# Side-chain swaps in a minibinder against a DUF6514 family protein

The target is a DUF6514 family protein from Gemmiger.

Target sequence: MKIVFLYRCIPYRISLPDAGVCLTYGLAALQRTDAGWQTLQLVPDVSVNRALVEELAIRCTVNQLEPCHMEDVIEDALAF

Starting binder sequence: MDYRRLVRRFRRRFVALYERLERGEDNDFVRDVYRRRFRRLLERARAAGNPPLASILGFAYRSLDFFPGLDRERRLAVLERLIERFERALQ

Predicted structure:
């Protein structure tokens, strides 16, 4: 299978009014271009659980998920 | 959730699945994601007393549940019916 999309777990620092700066993890979809990998879509703050987001990124990459399904895949992963 | 927005959103997703399958890039991962999502959404629609929404989500769930036993041509036919059903719901 040709690799066109790459998904990455991206750390984010977010500011919360009563908790200060917290570390959370987002999911980025990158597309293969002549200039390399370019970010096509980014969902910040998917989960504070790094392992969950990293595993999701791997599964999305291995299955060559088209970014239009990204929201549905994320919501499914967060259901439990 | 707004019925028309949900129907419009999933119709687009079914078109994307159809196009991927046409390219020979069938993906059980995404199909299983949608099957689980439709089951949960169907349960919510029934609990909320929303029969039109429950009807179309049930159709979608059953349509995706048939995929494991179907060859490529039959999978394409199922997706076509699903797209048509969701399109009809927007009219």
């Amino acid at each position: 299978m040709k690799i066109v999309f790459l998904y990455r777990c991206i750390p984010y620092r977010i500011s919360l009014p009563d908790a200060g700066v917290c570390l959370t993890y987002g999911l980025a979809a990158l597309q293969r271009t002549d200039a390399g990998w370019q970010t096509l879509q980014l969902v910040p703050d998917v989960s504070v659980n790094r392992a969950l987001v990293e595993e999701l990124a791997i599964r999305c990459t291995v299955n060559q998920l088209e970014p239009c399904h990204m929201e549905d895949v994320i919501e499914d992963a967060l259901a439990f | 959730m707004d019925y028309r927005r949900l129907v419009r959103r999933f119709r687009r997703r079914f078109v994307a699945l159809y196009e991927r399958l046409e390219r020979g890039e069938d993906n059980d991962f995404v199909r299983d994601v949608y099957r689980r999502r439709f089951r949960r959404l169907l349960e919510r629609a029934r609990a909320a007393g929303n029969p039109p929404l429950a009807s179309i989500l049930g159709f979608a769930y059953r349509s995706l549940d048939f995929f494991p036993g179907l060859d490529r041509e039959r999978r394409l036919a199922v997706l076509e019916r699903l797209i048509e059903r969701f399109e009809r719901a927007l009219q």

Every structure and binding outcome here is a computed prediction, and none has been measured experimentally.

1. What does Arg13Leu/Val30Arg do to the starting binder, the first template? It is predicted to destabilize the complex greatly, and the template stays. In the template, Arg13 of helix 1 touches target Cys68 and His69 and forms a salt bridge with Asp72, while Val30 of helix 2 rests against His69. The mutant cannot be placed reliably, and neither swap can be blamed alone.

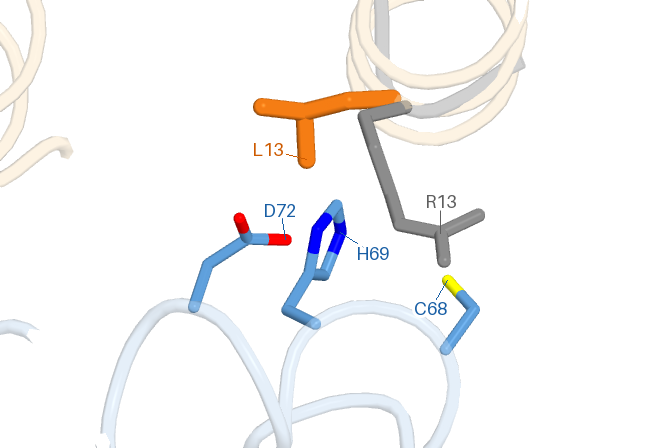
Arg13Leu is overlaid on the template's pose, with the old side chain gray, the new orange, and target Cys68, His69 and Asp72 blue. In every panel, a dashed line is a polar contact in that particular model; only those that persist from model to model count as bonds in the text.

2. How does Ala16Val fare in helix 1? Predicted affinity increases, and this mutant becomes the template. Alanine only grazes target Glu66, Cys68 and His69, whereas valine sits against all three. In this setting, its extra methyl groups may fill a small gap.

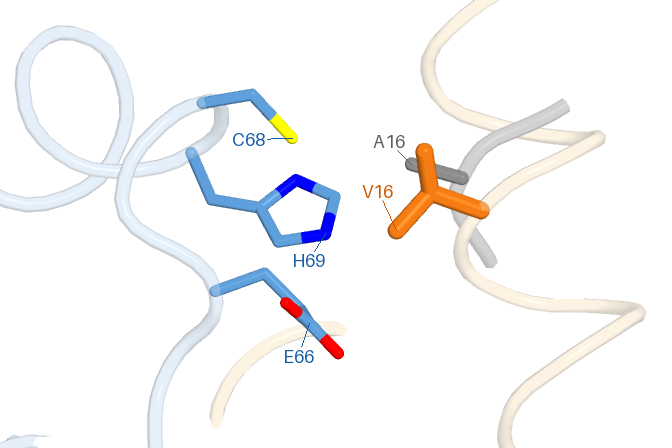
Ala16Val is shown with target Glu66, Cys68 and His69.

3. What follows from Tyr34Lys in helix 2? The calculation strongly disfavors it, so it is dropped. The binder's tyrosine lies against target His69 and Asp72 and hydrogen-bonds to both. With lysine no dependable binding arrangement emerges, suggesting that a flexible, charged chain cannot replace the ring and its hydroxyl.

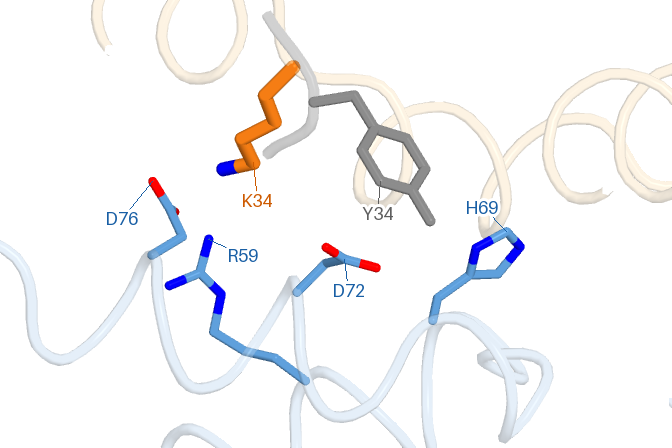
Tyr34Lys is overlaid on the template's pose beside target Arg59, His69, Asp72 and Asp76.

4. What is the effect of Arg13His? The swap is predicted to stabilize the complex and is carried forward. Histidine keeps arginine's hydrogen bond to the target's Cys68 backbone and its contact with Cys68 and His69, while the salt bridge to Asp72 becomes a hydrogen bond. Such similar contacts do not explain the gain.

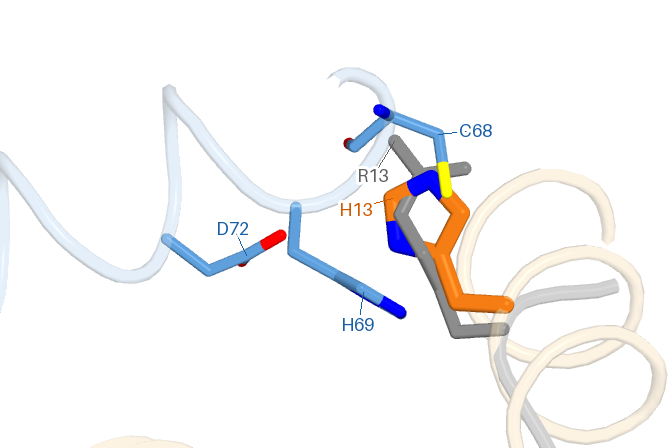
Arg13His is shown with target Cys68, His69 and Asp72.

5. How does the complex respond to Phe29Leu in helix 2? Predicted affinity decreases sharply, and phenylalanine stays. Its ring spans target Arg59, Cys60, Asn63 and Val73, but leucine reaches only Asn63. Binder Asn27 also loses its hydrogen bond to that residue's backbone. Leucine is probably too small to cover this patch.

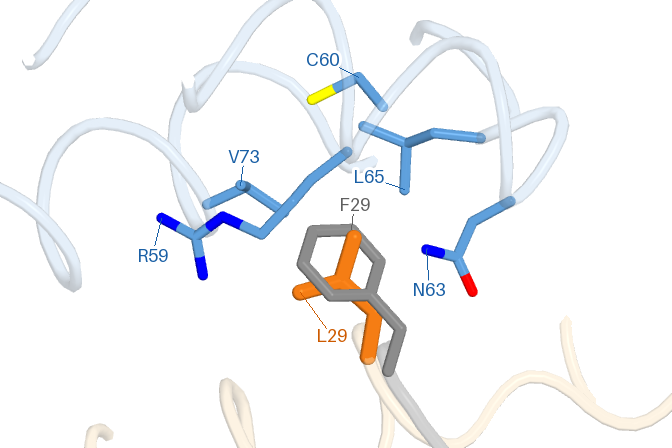
Phe29Leu is shown with target Arg59, Cys60, Asn63, Leu65 and Val73.

6. What happens with Arg9Tyr/Arg37Lys? The pair is heavily disfavored by the calculation and is set aside. In helix 1, Tyr9 trades a salt bridge to target Asp72 for a hydrogen bond and close contact. In helix 2, Lys37 keeps the Asp72 bridge and exchanges packing against target Glu75 for another bridge. Binder His13 and Asn27 lose hydrogen bonds to the target backbone, and binder Arg40 leaves target Ala79. These wider losses may matter, but the swaps are not separated here.

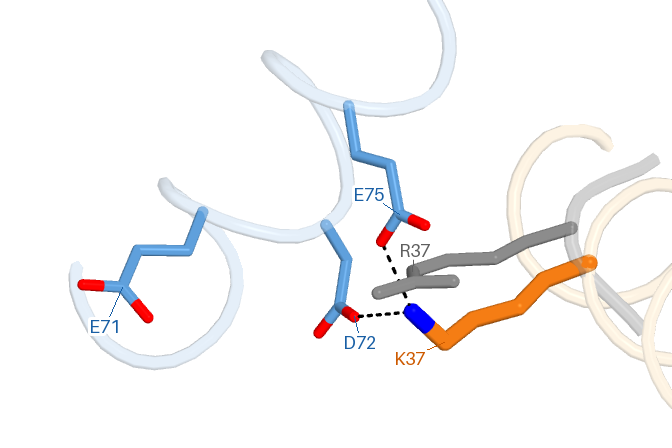
Arg37Lys is shown with target Glu71, Asp72 and Glu75.

7. Where does His13Lys/Phe29Trp lead? It is favored by the calculation and becomes the template. Trp29 covers phenylalanine's patch and extends to target Leu56. Lys13 gives up target Cys68 and His69 but forms salt bridges with Glu71 and Asp72. Binder Arg40 gains a bridge to target Glu75, while binder Arg9 loses one to Asp72. The broader ring, the new charge pairing or both could be responsible.

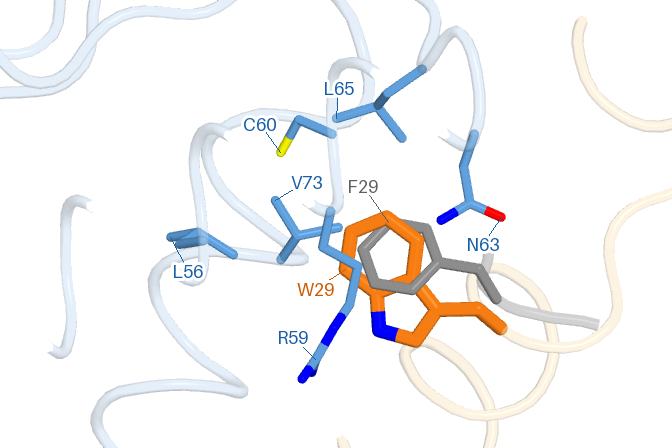
Phe29Trp is shown with target Leu56, Arg59, Cys60, Asn63, Leu65 and Val73.

8. How does Val16Tyr compare with the template? A large destabilization is predicted, so valine remains. Tyrosine still meets target Cys68 and His69 but loses Glu66. Salt bridges from binder Arg20 to target Glu66 and from binder Lys13 to target Glu71 also disappear. The bulky ring probably displaces its neighbors.

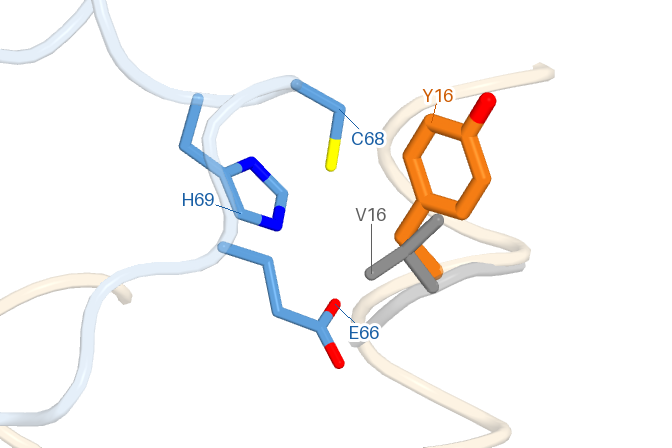
Val16Tyr is shown with target Glu66, Cys68 and His69.

9. What does Tyr34Lys do on the current template? Predicted affinity again decreases steeply, and the swap is rejected. Lysine now forms salt bridges with target Asp72 and Glu75, but tyrosine's contacts with target His69 vanish, and binder Val16 loses His69 too. Charge pairing apparently cannot make up for the ring's fit and hydrogen bonds.

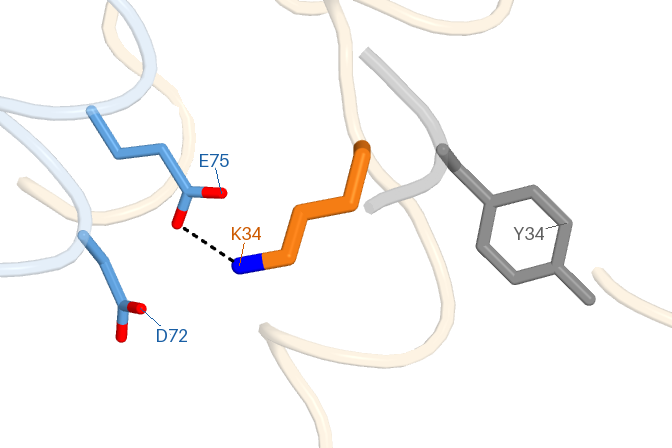
Tyr34Lys is shown with target Asp72 and Glu75, with the old binder overlaid on the new pose.

10. What comes of Arg12Gln in helix 1? Predicted affinity is essentially unchanged, and the template stands. Neither side chain makes lasting contact with the target, which is probably why removing this positive charge matters little.

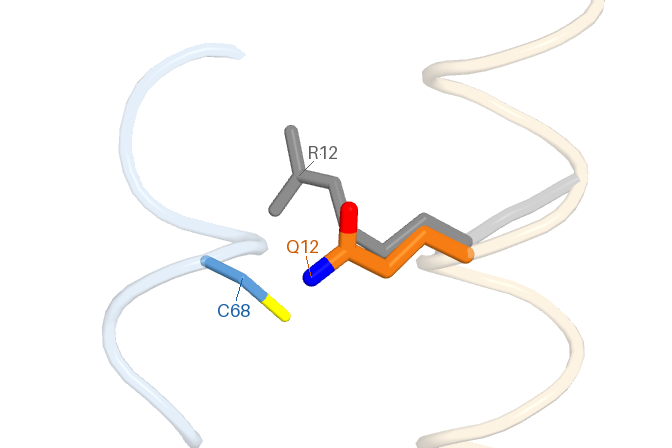
Arg12Gln is shown with target Cys68.

11. How is Arg9Lys judged? The calculation has no clear preference, so arginine stays. Both residues form a salt bridge with target Glu71, suggesting that either positive group serves. Binder Asn27 regains its hydrogen bond to the target's Asn63 backbone without evident benefit.

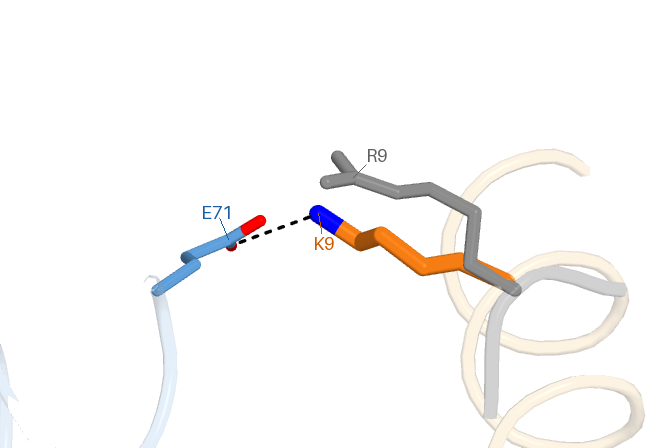
Arg9Lys is shown with target Glu71.

12. What results from Val33Asn in helix 2? It is predicted to destabilize the complex severely and is discarded. Valine nestles against target Asp72, Val73 and Asp76. Asparagine keeps the latter two and hydrogen-bonds to Asp76, but loses Asp72, while binder Asn27 stops resting on target Asn63. The new bond may not repay the cost of taking a polar amide out of water.

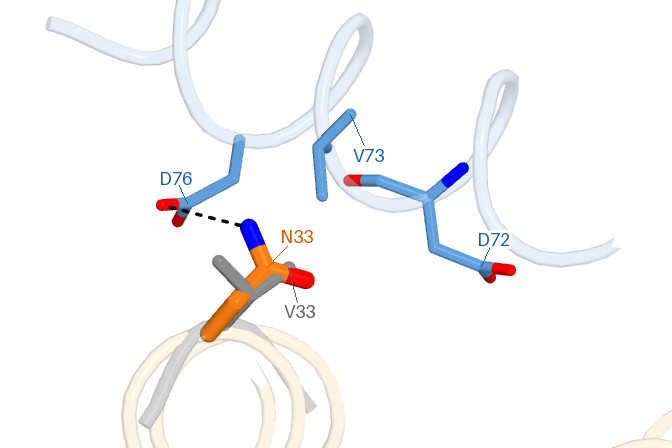
Val33Asn is shown with target Asp72, Val73 and Asp76.

13. What about Val33Arg? This mutant is strongly disfavored by the calculation, and valine again remains. No trustworthy placement on the target is found, so its contacts are unknown. Although target Asp72 and Asp76 offer opposite charges, the space beside Val73 seems to suit a compact, nonpolar side chain.

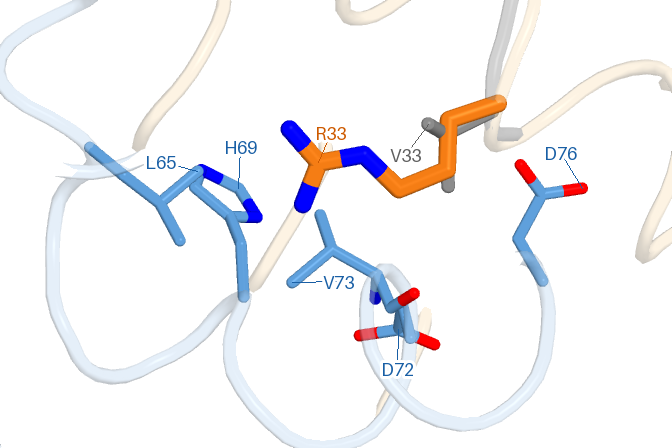
Val33Arg is overlaid on the template's pose beside target Leu65, His69, Asp72, Val73 and Asp76.

14. How does Leu17Val in helix 1 affect the complex? Predicted stability holds about level, and the template keeps leucine. Leucine leans on target His69, which the shorter valine hardly reaches. That contact appears to contribute little.

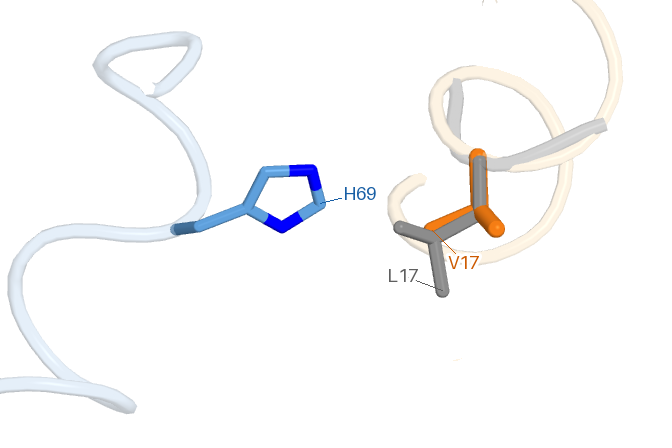
Leu17Val is shown with target His69.

15. And what does Leu17Met do? It is neither favored nor disfavored by the calculation and is not adopted. Methionine only skims target His69, while binder Asn27 recovers its hydrogen bond to the target's Asn63 backbone. The position seems to accept various nonpolar side chains of moderate size.

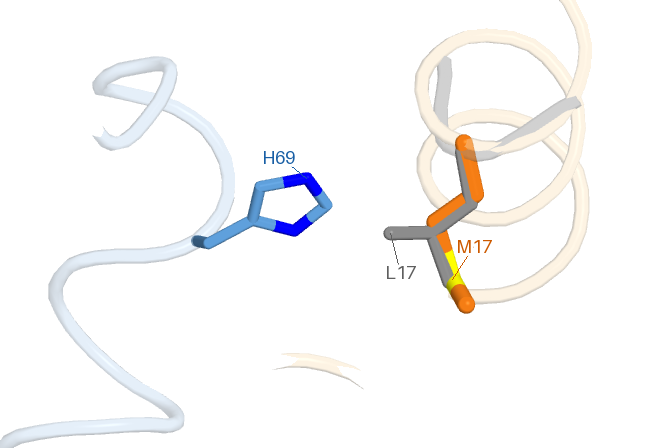
Leu17Met is shown with target His69.

16. What is the outcome of Arg31Glu/Arg37Lys, both in helix 2? Predicted affinity increases, making this mutant the template. Binder position 31 has no stable target contact before or after. Lys37 forms salt bridges with target Asp72 and Glu75, where arginine bridges only Asp72, although binder Arg9 and Lys13 lose their bridges to target Glu71. The double pairing may help, but Arg37Lys also occurs in the disfavored sixth mutant and cannot take the credit alone.

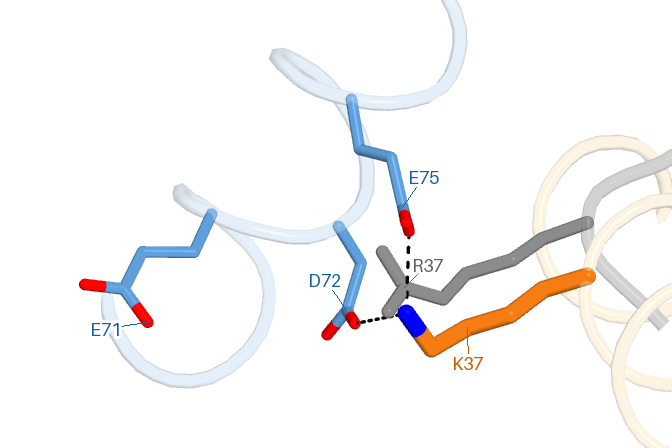
Arg37Lys is shown with target Glu71, Asp72 and Glu75.

17. How does Lys13Tyr/Leu17Tyr turn out? The complex is predicted to be much less stable, and neither swap is kept. Tyr13 retains the hydrogen bond to the target's Cys68 backbone and lies against Cys68 and His69, but loses the Asp72 salt bridge. Tyr17 loses leucine's contact with His69, and binder Val33 parts from Asp72, though binder Arg9 gains a bridge to it. Either ring, or both, may disturb the fit.

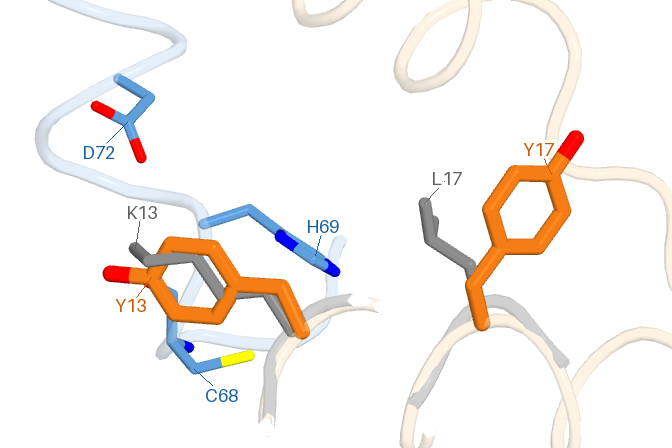
Lys13Tyr/Leu17Tyr is shown with target Cys68, His69 and Asp72.

18. What happens when Val16Ala restores the original residue? Predicted affinity stays about the same, and valine is retained. Alanine loses target Glu66 and only brushes Cys68 and His69. The contacts do not explain why valine helps in the second mutant yet matters little here; its benefit may depend on the surrounding residues.

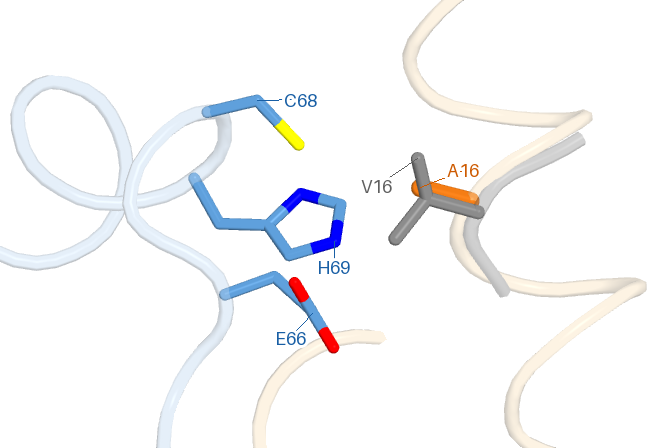
Val16Ala is shown with target Glu66, Cys68 and His69.

The best design is the sixteenth mutant, which carries Arg13Lys/Ala16Val/Phe29Trp/Arg31Glu/Arg37Lys. The calculation favors it greatly over the starting binder and models its interface with confidence.

Final binder sequence: MDYRRLVRRFRRKFVVLYERLERGEDNDWVEDVYRRKFRRLLERARAAGNPPLASILGFAYRSLDFFPGLDRERRLAVLERLIERFERALQ

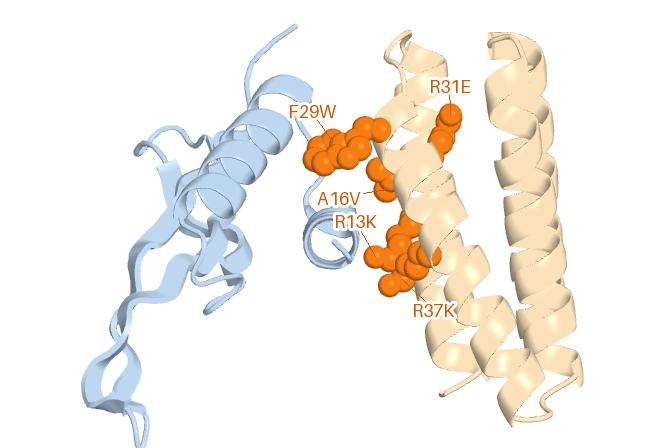
The whole final complex is shown with the target pale blue, the binder pale orange and the changed side chains as orange spheres.

Against this target, the predictions favor a core carried by the binder's helix 2. Position 29 calls for a large aromatic ring over target Arg59, Cys60, Asn63 and Val73, with tryptophan also reaching Leu56. Position 33 suits a compact, nonpolar valine, and position 34 a tyrosine that both touches and hydrogen-bonds to target His69 and Asp72. In helix 1, the favored designs have a small residue at 16, a moderate nonpolar one at 17, and a residue at 13 that bonds to Asp72, such as histidine or lysine.

Around this core, the modelled interface pairs positive side chains with the target's acids: binder Arg20 and Arg23 with Glu66, Arg36 with Asp76, Lys37 with Asp72 and Glu75, and Arg40 with Glu75. The predictions argue against shrinking binder position 29 to leucine, placing a bulky ring at 16 or tyrosines at both 13 and 17, and putting polar or charged residues at 33. They also disfavor lysine at 34, even when it makes new salt bridges.